Reading the interface between a minibinder and an anti-sigma factor antagonist

The target is an anti-sigma factor antagonist from Streptomyces, or possibly one domain of it: MSTNDEQGWLRVTQTCRSGVTVITVRGEIDHDTAGPLRLALSAAGDEAVPRVVVDLSGVTFMDSSGLNTFLTAYARFSEAGGWLRLAGPQGSPLRTLRLLGMATVLRCSATVDEALAE

The starting design is a minibinder of 92 residues: SRRDEIAELVDEVIEAYEEGGDVKDAADEIEEIVEEQFGGSPNLQIVFLEYMLKAVKKIADDEEEAKELLEMAADIFKDNLDYLVEVAEANQ

This is the structural model for those sequences.
């Protein structure tokens, strides 16, 4: 019968706080689910000076597709004079980011409020 | 194609590691491929990849975590090959 009822999912929403776009992500980030996140980051990059926080507190899994997506956006926003910051990773995504020492490339904070405080 | 040839080299390194190789040697081998093919580039993806590979070597004593990070680095490298080759060829 049906064999595909447990597909991965991703939900992406965004708000603006103090001139910063906050992209909130919930679910699993992988090759099959990352499209909405890529679209949100692409749209944020259309600003003249993009300043973006990605809230990862609702993300339960992240593979290399997720890291590559953030790296690409980081490079684009940095070239435009803006920035990309990650906030609230937990569980497996946090372990991955810690292993990479992302504090030197991608800024990673415990909360959105910390990411906004700079 | 150049992209395919580089991807095959990376896959061979990962296969050799999975057959009982040393994770630090695997990271060194991928670093050599990156340097030979794209060395001297200030491209941020190259810089990030080099950082990942250095991190693999730094945590090599924790084999499970080092393996996960090595495989992620290899995946990211392969995912960016089309772009990296295009940039390299457009410059020269």
């Amino acid at each position: 019968m049906s064999t595909n009822d447990e597909q991965g999912w991703l939900r992406v929403t965004q708000t603006c706080r103090s001139g910063v776009t906050v992209i909130t992500v919930r679910g699993e980030i992988d090759h099959d689910t990352a499209g909405p996140l890529r679209l949100a980051l692409s749209a944020a990059g259309d600003e003249a000076v993009p300043r973006v926080v990605v809230d990862l507190s609702g993300v339960t899994f992240m593979d290399s597709s997720g890291l590559n997506t953030f790296l690409t956006a980081y490079a684009r926003f940095s070239e435009a004079g803006g920035w990309l910051r990650l906030a609230g990773p937990q569980g497996s995504p946090l372990r991955t980011l810690r292993l990479l020492g992302m504090a030197t490339v991608l800024r990673c904070s415990a909360t959105v409020d910390e990411a906004l405080a700079e | 194609s150049r992209r395919d040839e580089i991807a095959e080299l990376v896959d061979e390194v990962i296969e050799a590691y999975e057959e009982g190789g040393d994770v630090k040697d695997a990271a060194d081998e991928i670093e050599e491929i990156v340097e030979e093919q794209f060395g001297g580039s200030p491209n941020l993806q190259i810089v990030f990849l080099e950082y990942m590979l250095k991190a693999v070597k730094k945590i090599a004593d924790d084999e499970e975590e080092a393996k996960e990070l090595l495989e992620m680095a290899a995946d990211i490298f392969k995912d960016n090959l089309d772009y990296l080759v295009e940039v390299a060829e457009a410059n020269q």

The site is mostly helical. It includes a hydrophobic surface made of target residues L67, L71, Y74, A75, L99, L100, M102 and V105, along with polar residues such as S64, S65, N68, T72, R95, T96 and, in a loop, D63. All structures and effects on binding described here are computed, and none comes from a laboratory measurement.

The starting binder faces this site with helices 3 and 4. From helix 3, L44 meets target Y74 and A75, F48 meets target L71, L100 and M102, and M52 rests against target L100. Helix 4 supplies E65 and L69 around target L99, followed by M72, I76 and N80. Each variant is compared with the parent, the best design so far, and a mutation is carried forward only if its variant ranks better.

What happens when F48I replaces the aromatic ring on binder helix 3 with a branched aliphatic side chain?

Prediction: The variant ranks worse. In the parent, F48 lies against target L71, L100 and M102, whereas with isoleucine the binder cannot be placed reliably. Isoleucine is still hydrophobic, so the likely shortfall is in reach and shape.

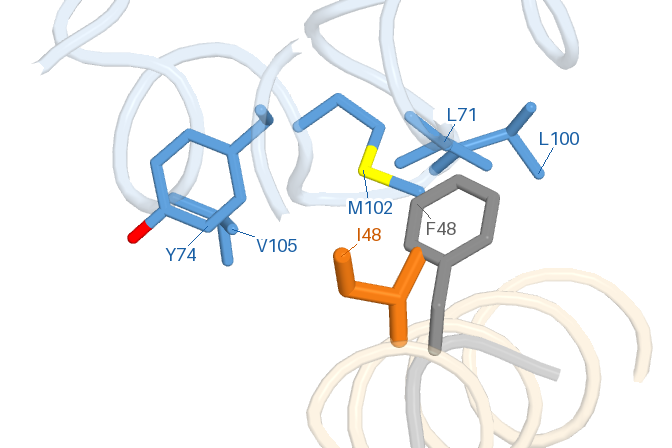
The F48I mutation, with the old side chain in gray, the new one in orange, and target L71, Y74, L100, M102 and V105 in blue. In every panel, a dashed line is a polar contact in that particular model; some don't hold up in repeat predictions, and the text doesn't count them.

How does the design respond to I76N, which puts a small amide on helix 4?

Prediction: Computed binding goes down sharply. Binder I76 touches target S64 and L67, and the asparagine variant yields no trustworthy complex. A polar amide is probably a poor partner for the leucine, since burying it means giving up hydrogen bonds to water.

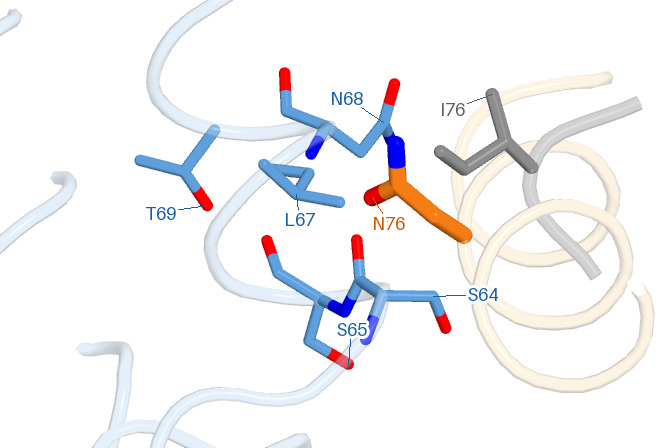
I76N laid onto the parent's pose, near target S64, S65, L67 and N68.

What about I76L, which keeps the same atoms but moves the branch point?

Prediction: This mutation is expected to reduce affinity. The leucine touches target N68 in place of S64 and L67, and farther along the helix, binder E65 loses its contact with target L99. Even an isomer appears able to change how a helix sits.

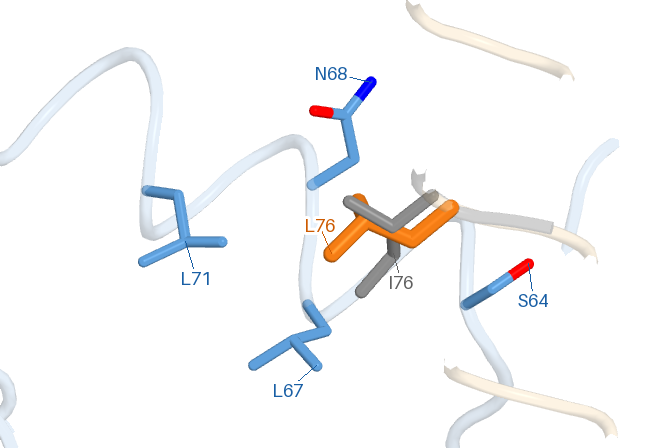
I76L shown with target S64, L67, N68 and L71.

Does it matter if F48Y adds a hydroxyl to the binder's ring?

Prediction: It ranks worse than the parent. The phenylalanine's contacts with target L71, L100 and M102 give way to an uncertain arrangement. One reasonable inference is that these nonpolar neighbors offer the hydroxyl neither room nor a good hydrogen-bond partner.

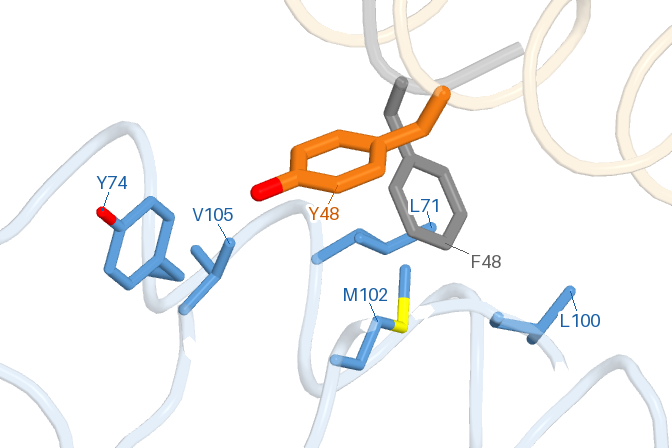
F48Y among target L71, Y74, L100, M102 and V105.

What does a large aromatic side chain do on helix 4, as in I76Y?

Prediction: It is predicted to weaken binding greatly. No dependable docking emerges to replace the isoleucine's fit against target S64 and L67. Tyrosine may be too bulky, and together with the asparagine and leucine variants this suggests a spot suited to a compact hydrophobic group of a particular shape.

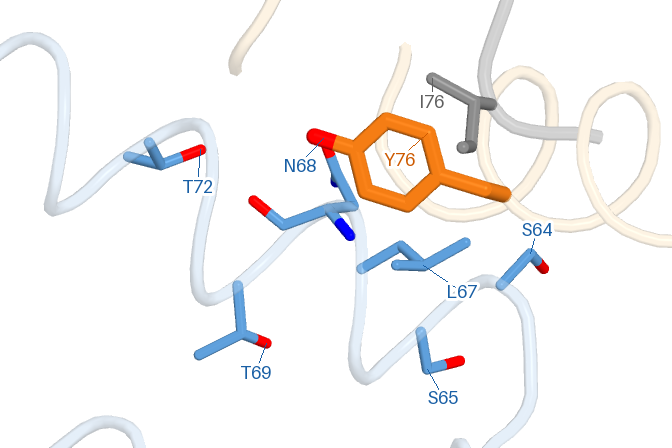
I76Y superimposed on the parent's pose, with target S64, L67, N68 and T72.

Binder M72 lies beside the acidic D63 of the target, so what follows when M72K brings in a positive charge?

Prediction: The variant ranks far worse. Methionine nestles against target D63 and T96, while the lysine complex is too uncertain to show any salt bridge. A nearby opposite charge does not guarantee a pairing, and pulling lysine out of water may cost more than it returns.

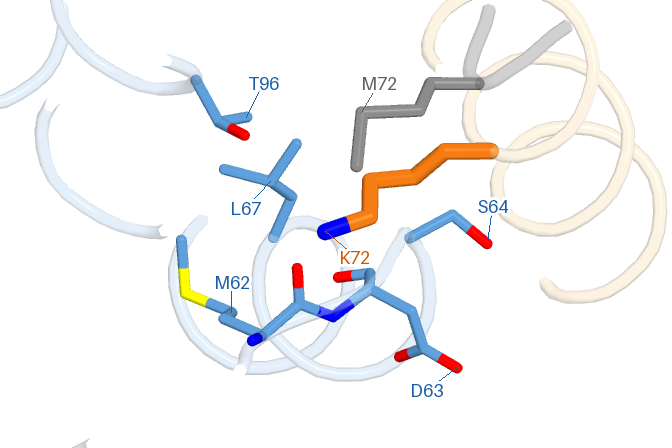
M72K beside target M62, D63, S64, L67 and T96.

How does N80F fare, exchanging an amide on helix 4 for a phenyl ring?

Prediction: Computed binding goes down. Binder N80 forms a hydrogen bond with target N68, and the variant has no well-defined placement. A phenylalanine side chain cannot make that bond, which may explain the result, although its bulk could also contribute.

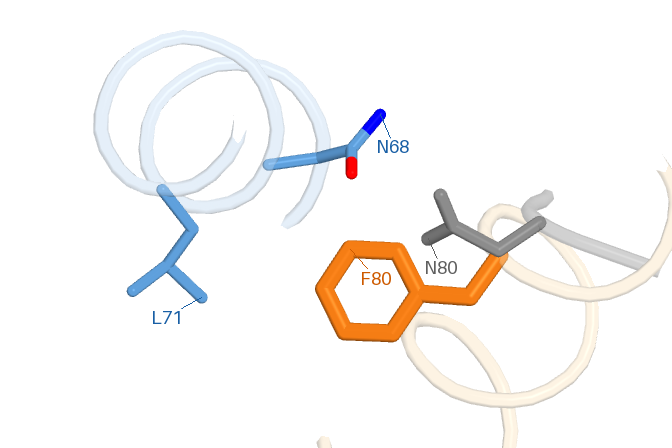
N80F next to target N68 and L71.

What is the effect of M52R, which places arginine on helix 3?

Prediction: Affinity is expected to be much reduced. The parent's M52 leans on target L100, but with arginine the model cannot settle on a bound arrangement. A charged guanidinium group is presumably ill suited to this leucine-rich surface.

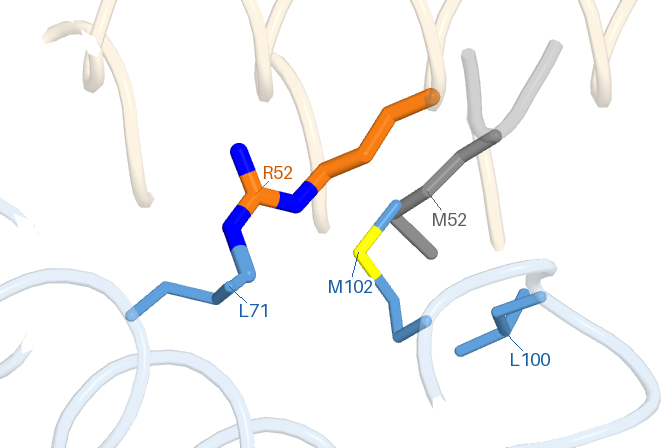
M52R with target L71, L100 and M102.

Glutamine is uncharged and about as long as methionine, so where does M72Q land?

Prediction: It ranks far worse. Methionine's contacts with target D63 and T96 have no reliable counterpart in the variant. Since both lysine and glutamine fare badly, the position seems to depend on nonpolar character, despite its polar neighbors.

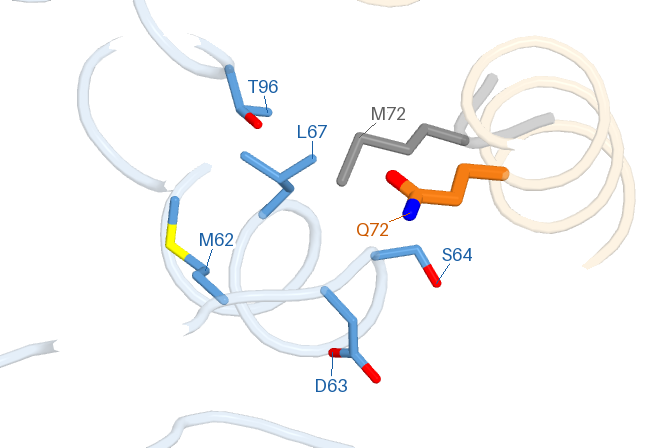
M72Q near target M62, D63, S64, L67 and T96.

What happens with F48L, an aliphatic replacement that branches at the same carbon as phenylalanine?

Prediction: The mutation is predicted to diminish binding. Without the ring spanning target L71, L100 and M102, the binder's position is again in doubt. Isoleucine, tyrosine and leucine all fall short, which points to a preference for a broad, flat and fully nonpolar side chain.

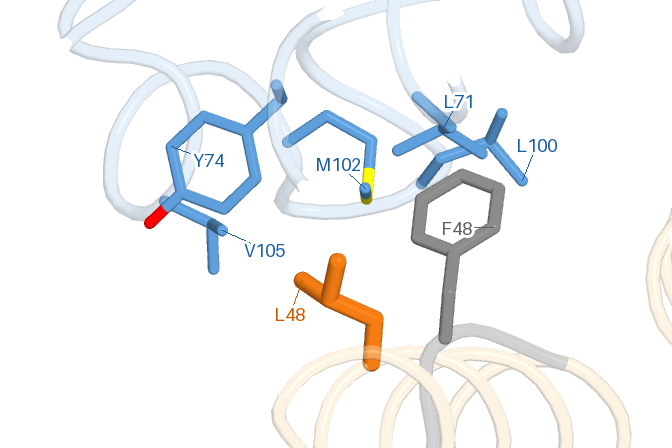
F48L facing target L71, Y74, L100, M102 and V105.

And if M72I keeps binder position 72 hydrophobic while making it shorter and branched?

Prediction: Computed binding goes down, though less steeply than with lysine or glutamine. There is no credible bound structure to compare with methionine's fit at target D63 and T96. Hydrophobicity appears to meet part of the need, with length or flexibility perhaps supplying the rest.

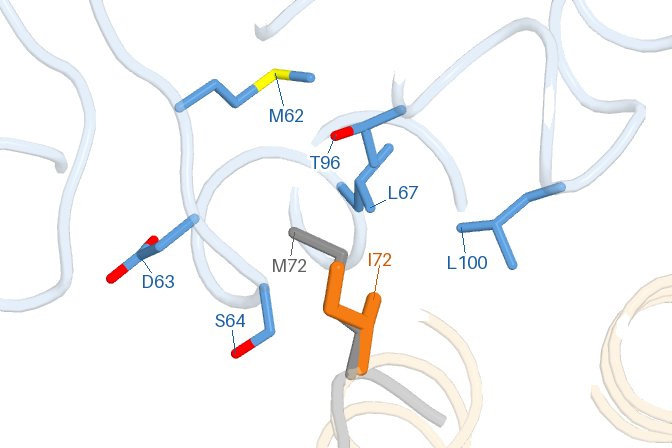
M72I alongside target D63, S64, L67, T96 and L100.

What comes of S41V, in a binder loop that makes no lasting contact with the target?

Prediction: The variant ranks far better and becomes the parent. Valine stays clear of steady target contact, just as serine does, and the differences appear on helix 3. Binder Q45 gains a hydrogen bond to target T72, binder F48 picks up target Y74 while leaving M102, and binder Y51 now meets that methionine.

The effect therefore seems indirect. Valine allows fewer backbone conformations than serine and may steady the loop so that the following helix sits better, though the contacts alone do not establish this.

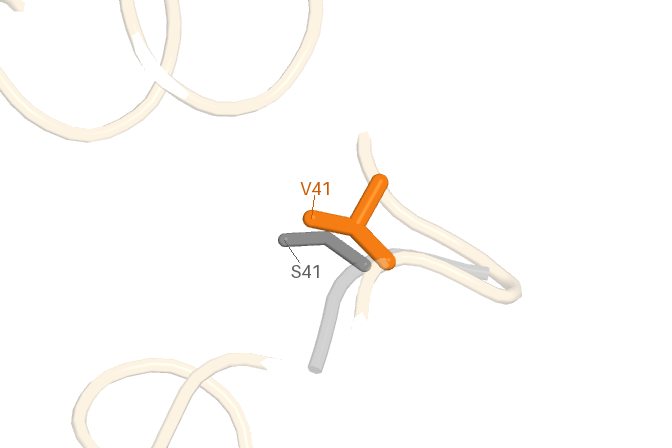
S41V in its binder loop, with no target residue close enough to be drawn.

With V41 now in place, what does A55K do by adding a long, charged side chain to helix 3?

Prediction: It is predicted to weaken binding substantially. The parent's A55 sits against target L100, whereas lysine makes a hydrogen bond to the backbone of target L99. Binder E68 also gains a salt bridge with target R95, but binder Y51 parts from target V105 and binder M72 from target D63. The new polar links apparently fail to repay the lost close packing.

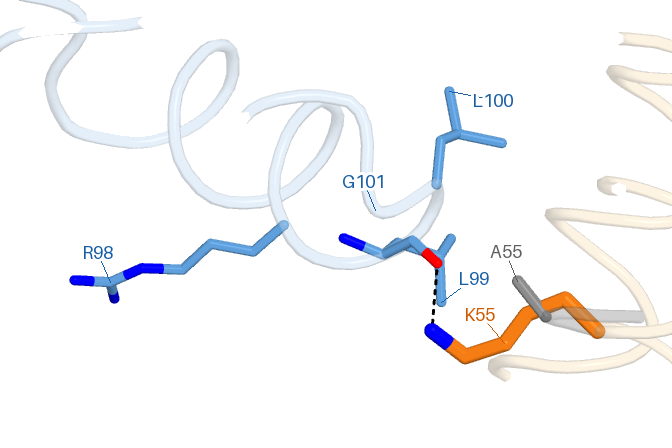
A55K with target R98, L99, L100 and G101.

How does this parent take M72T, a change to a short side chain bearing a hydroxyl?

Prediction: Computed binding goes down a long way. Here M72 reaches target D63, S64 and T96, while threonine keeps only S64. Binder Y51 gains a contact with target G101, which evidently does not compensate. As with the other variants at position 72, the result suggests that length and nonpolar character are needed together.

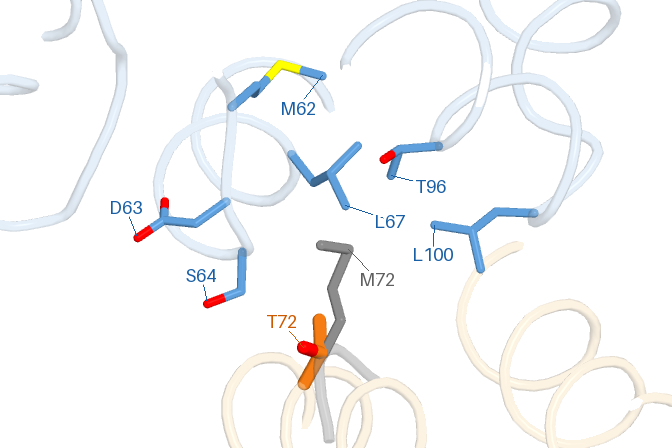
M72T shown near target D63, S64, L67, T96 and L100.

What results from M52V, which leaves a smaller hydrophobic group on helix 3?

Prediction: The variant ranks far worse. Valine still touches target L100, as methionine does, but other contacts disappear: the hydrogen bond from binder Q45 to target T72, and the packing of binder F48 against target Y74 and binder E65 against target L99. The short, branched residue may shift the binder or disturb its helix. Keeping a local contact does not ensure that the wider interface survives.

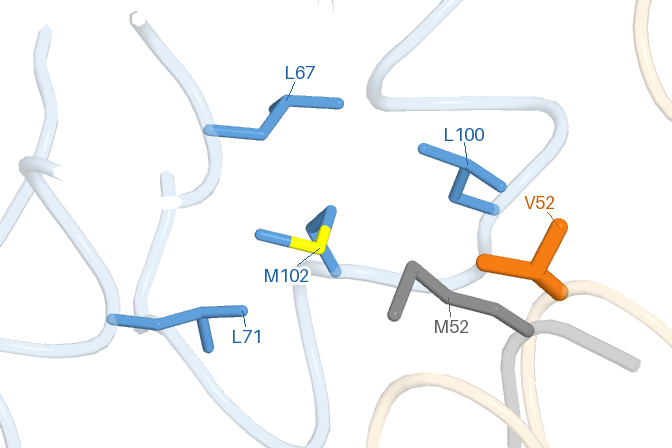
M52V opposite target L67, L71, L100 and M102.

What happens when D79M swaps a carboxylate on helix 4 for a flexible thioether?

Prediction: The mutation is expected to enhance affinity, and it is kept. Aspartate only grazes target N68, whereas methionine lies along target S64, S65 and N68. The longer, uncharged chain probably covers surface that aspartate cannot use. Like binder M72, it illustrates that polar target residues can offer a resting place for a nonpolar side chain.

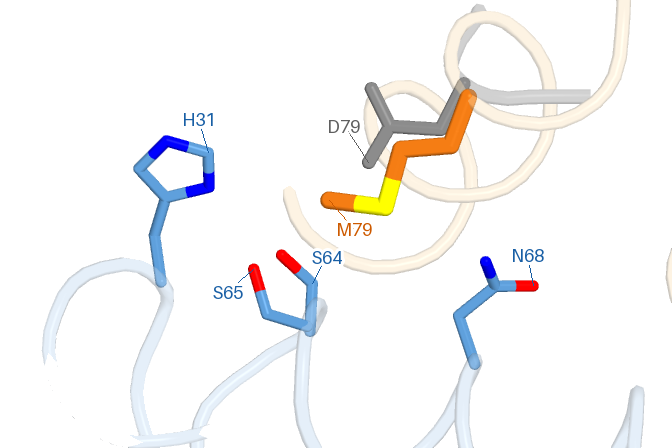
D79M beside target H31, S64, S65 and N68.

The best design overall carries S41V and D79M. It ranks far better than the starting design, and its interface is predicted with confidence.

Its sequence is: SRRDEIAELVDEVIEAYEEGGDVKDAADEIEEIVEEQFGGVPNLQIVFLEYMLKAVKKIADDEEEAKELLEMAADIFKMNLDYLVEVAEANQ

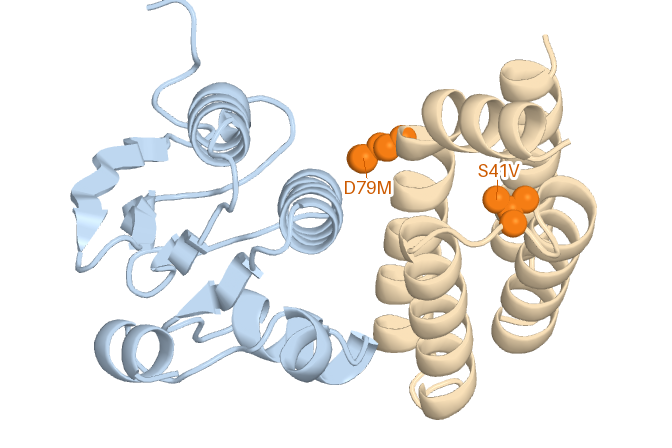
The whole final complex, with the target in pale blue, the binder in pale orange, and the side chains changed by S41V and D79M as orange spheres.

So what does this target want from a binder? On helix 3, the predictions favor nonpolar side chains fitted to the hydrophobic surface: phenylalanine at 48 against target L71, Y74 and V105, with methionine at 52 and a small alanine at 55 against target L100. In the final model, binder L44 also meets target A75, binder Y51 meets target M102 and V105, and binder Q45 hydrogen-bonds to target T72, though no variant tests these positions. In the preceding loop, valine is favored over serine at 41 even without a steady contact of its own.

On helix 4, the predictions favor long, flexible methionines at 72 and 79, isoleucine at 76 against target S64, L67 and N68, and asparagine at 80 for its hydrogen bond to target N68. Further untested support comes from binder L69 on target L99 and L100, a salt bridge from binder E65 to target R95, and a hydrogen bond from binder D75 to target S64.

The predictions argue against positive charge at binder positions 52, 55 and 72, polar replacements at 48, 72 and 76, and large rings at 76 and 80. They also disfavor the seemingly mild hydrophobic swaps tried at 48, 52, 72 and 76, where the length and shape of a side chain appear to matter along with its chemistry.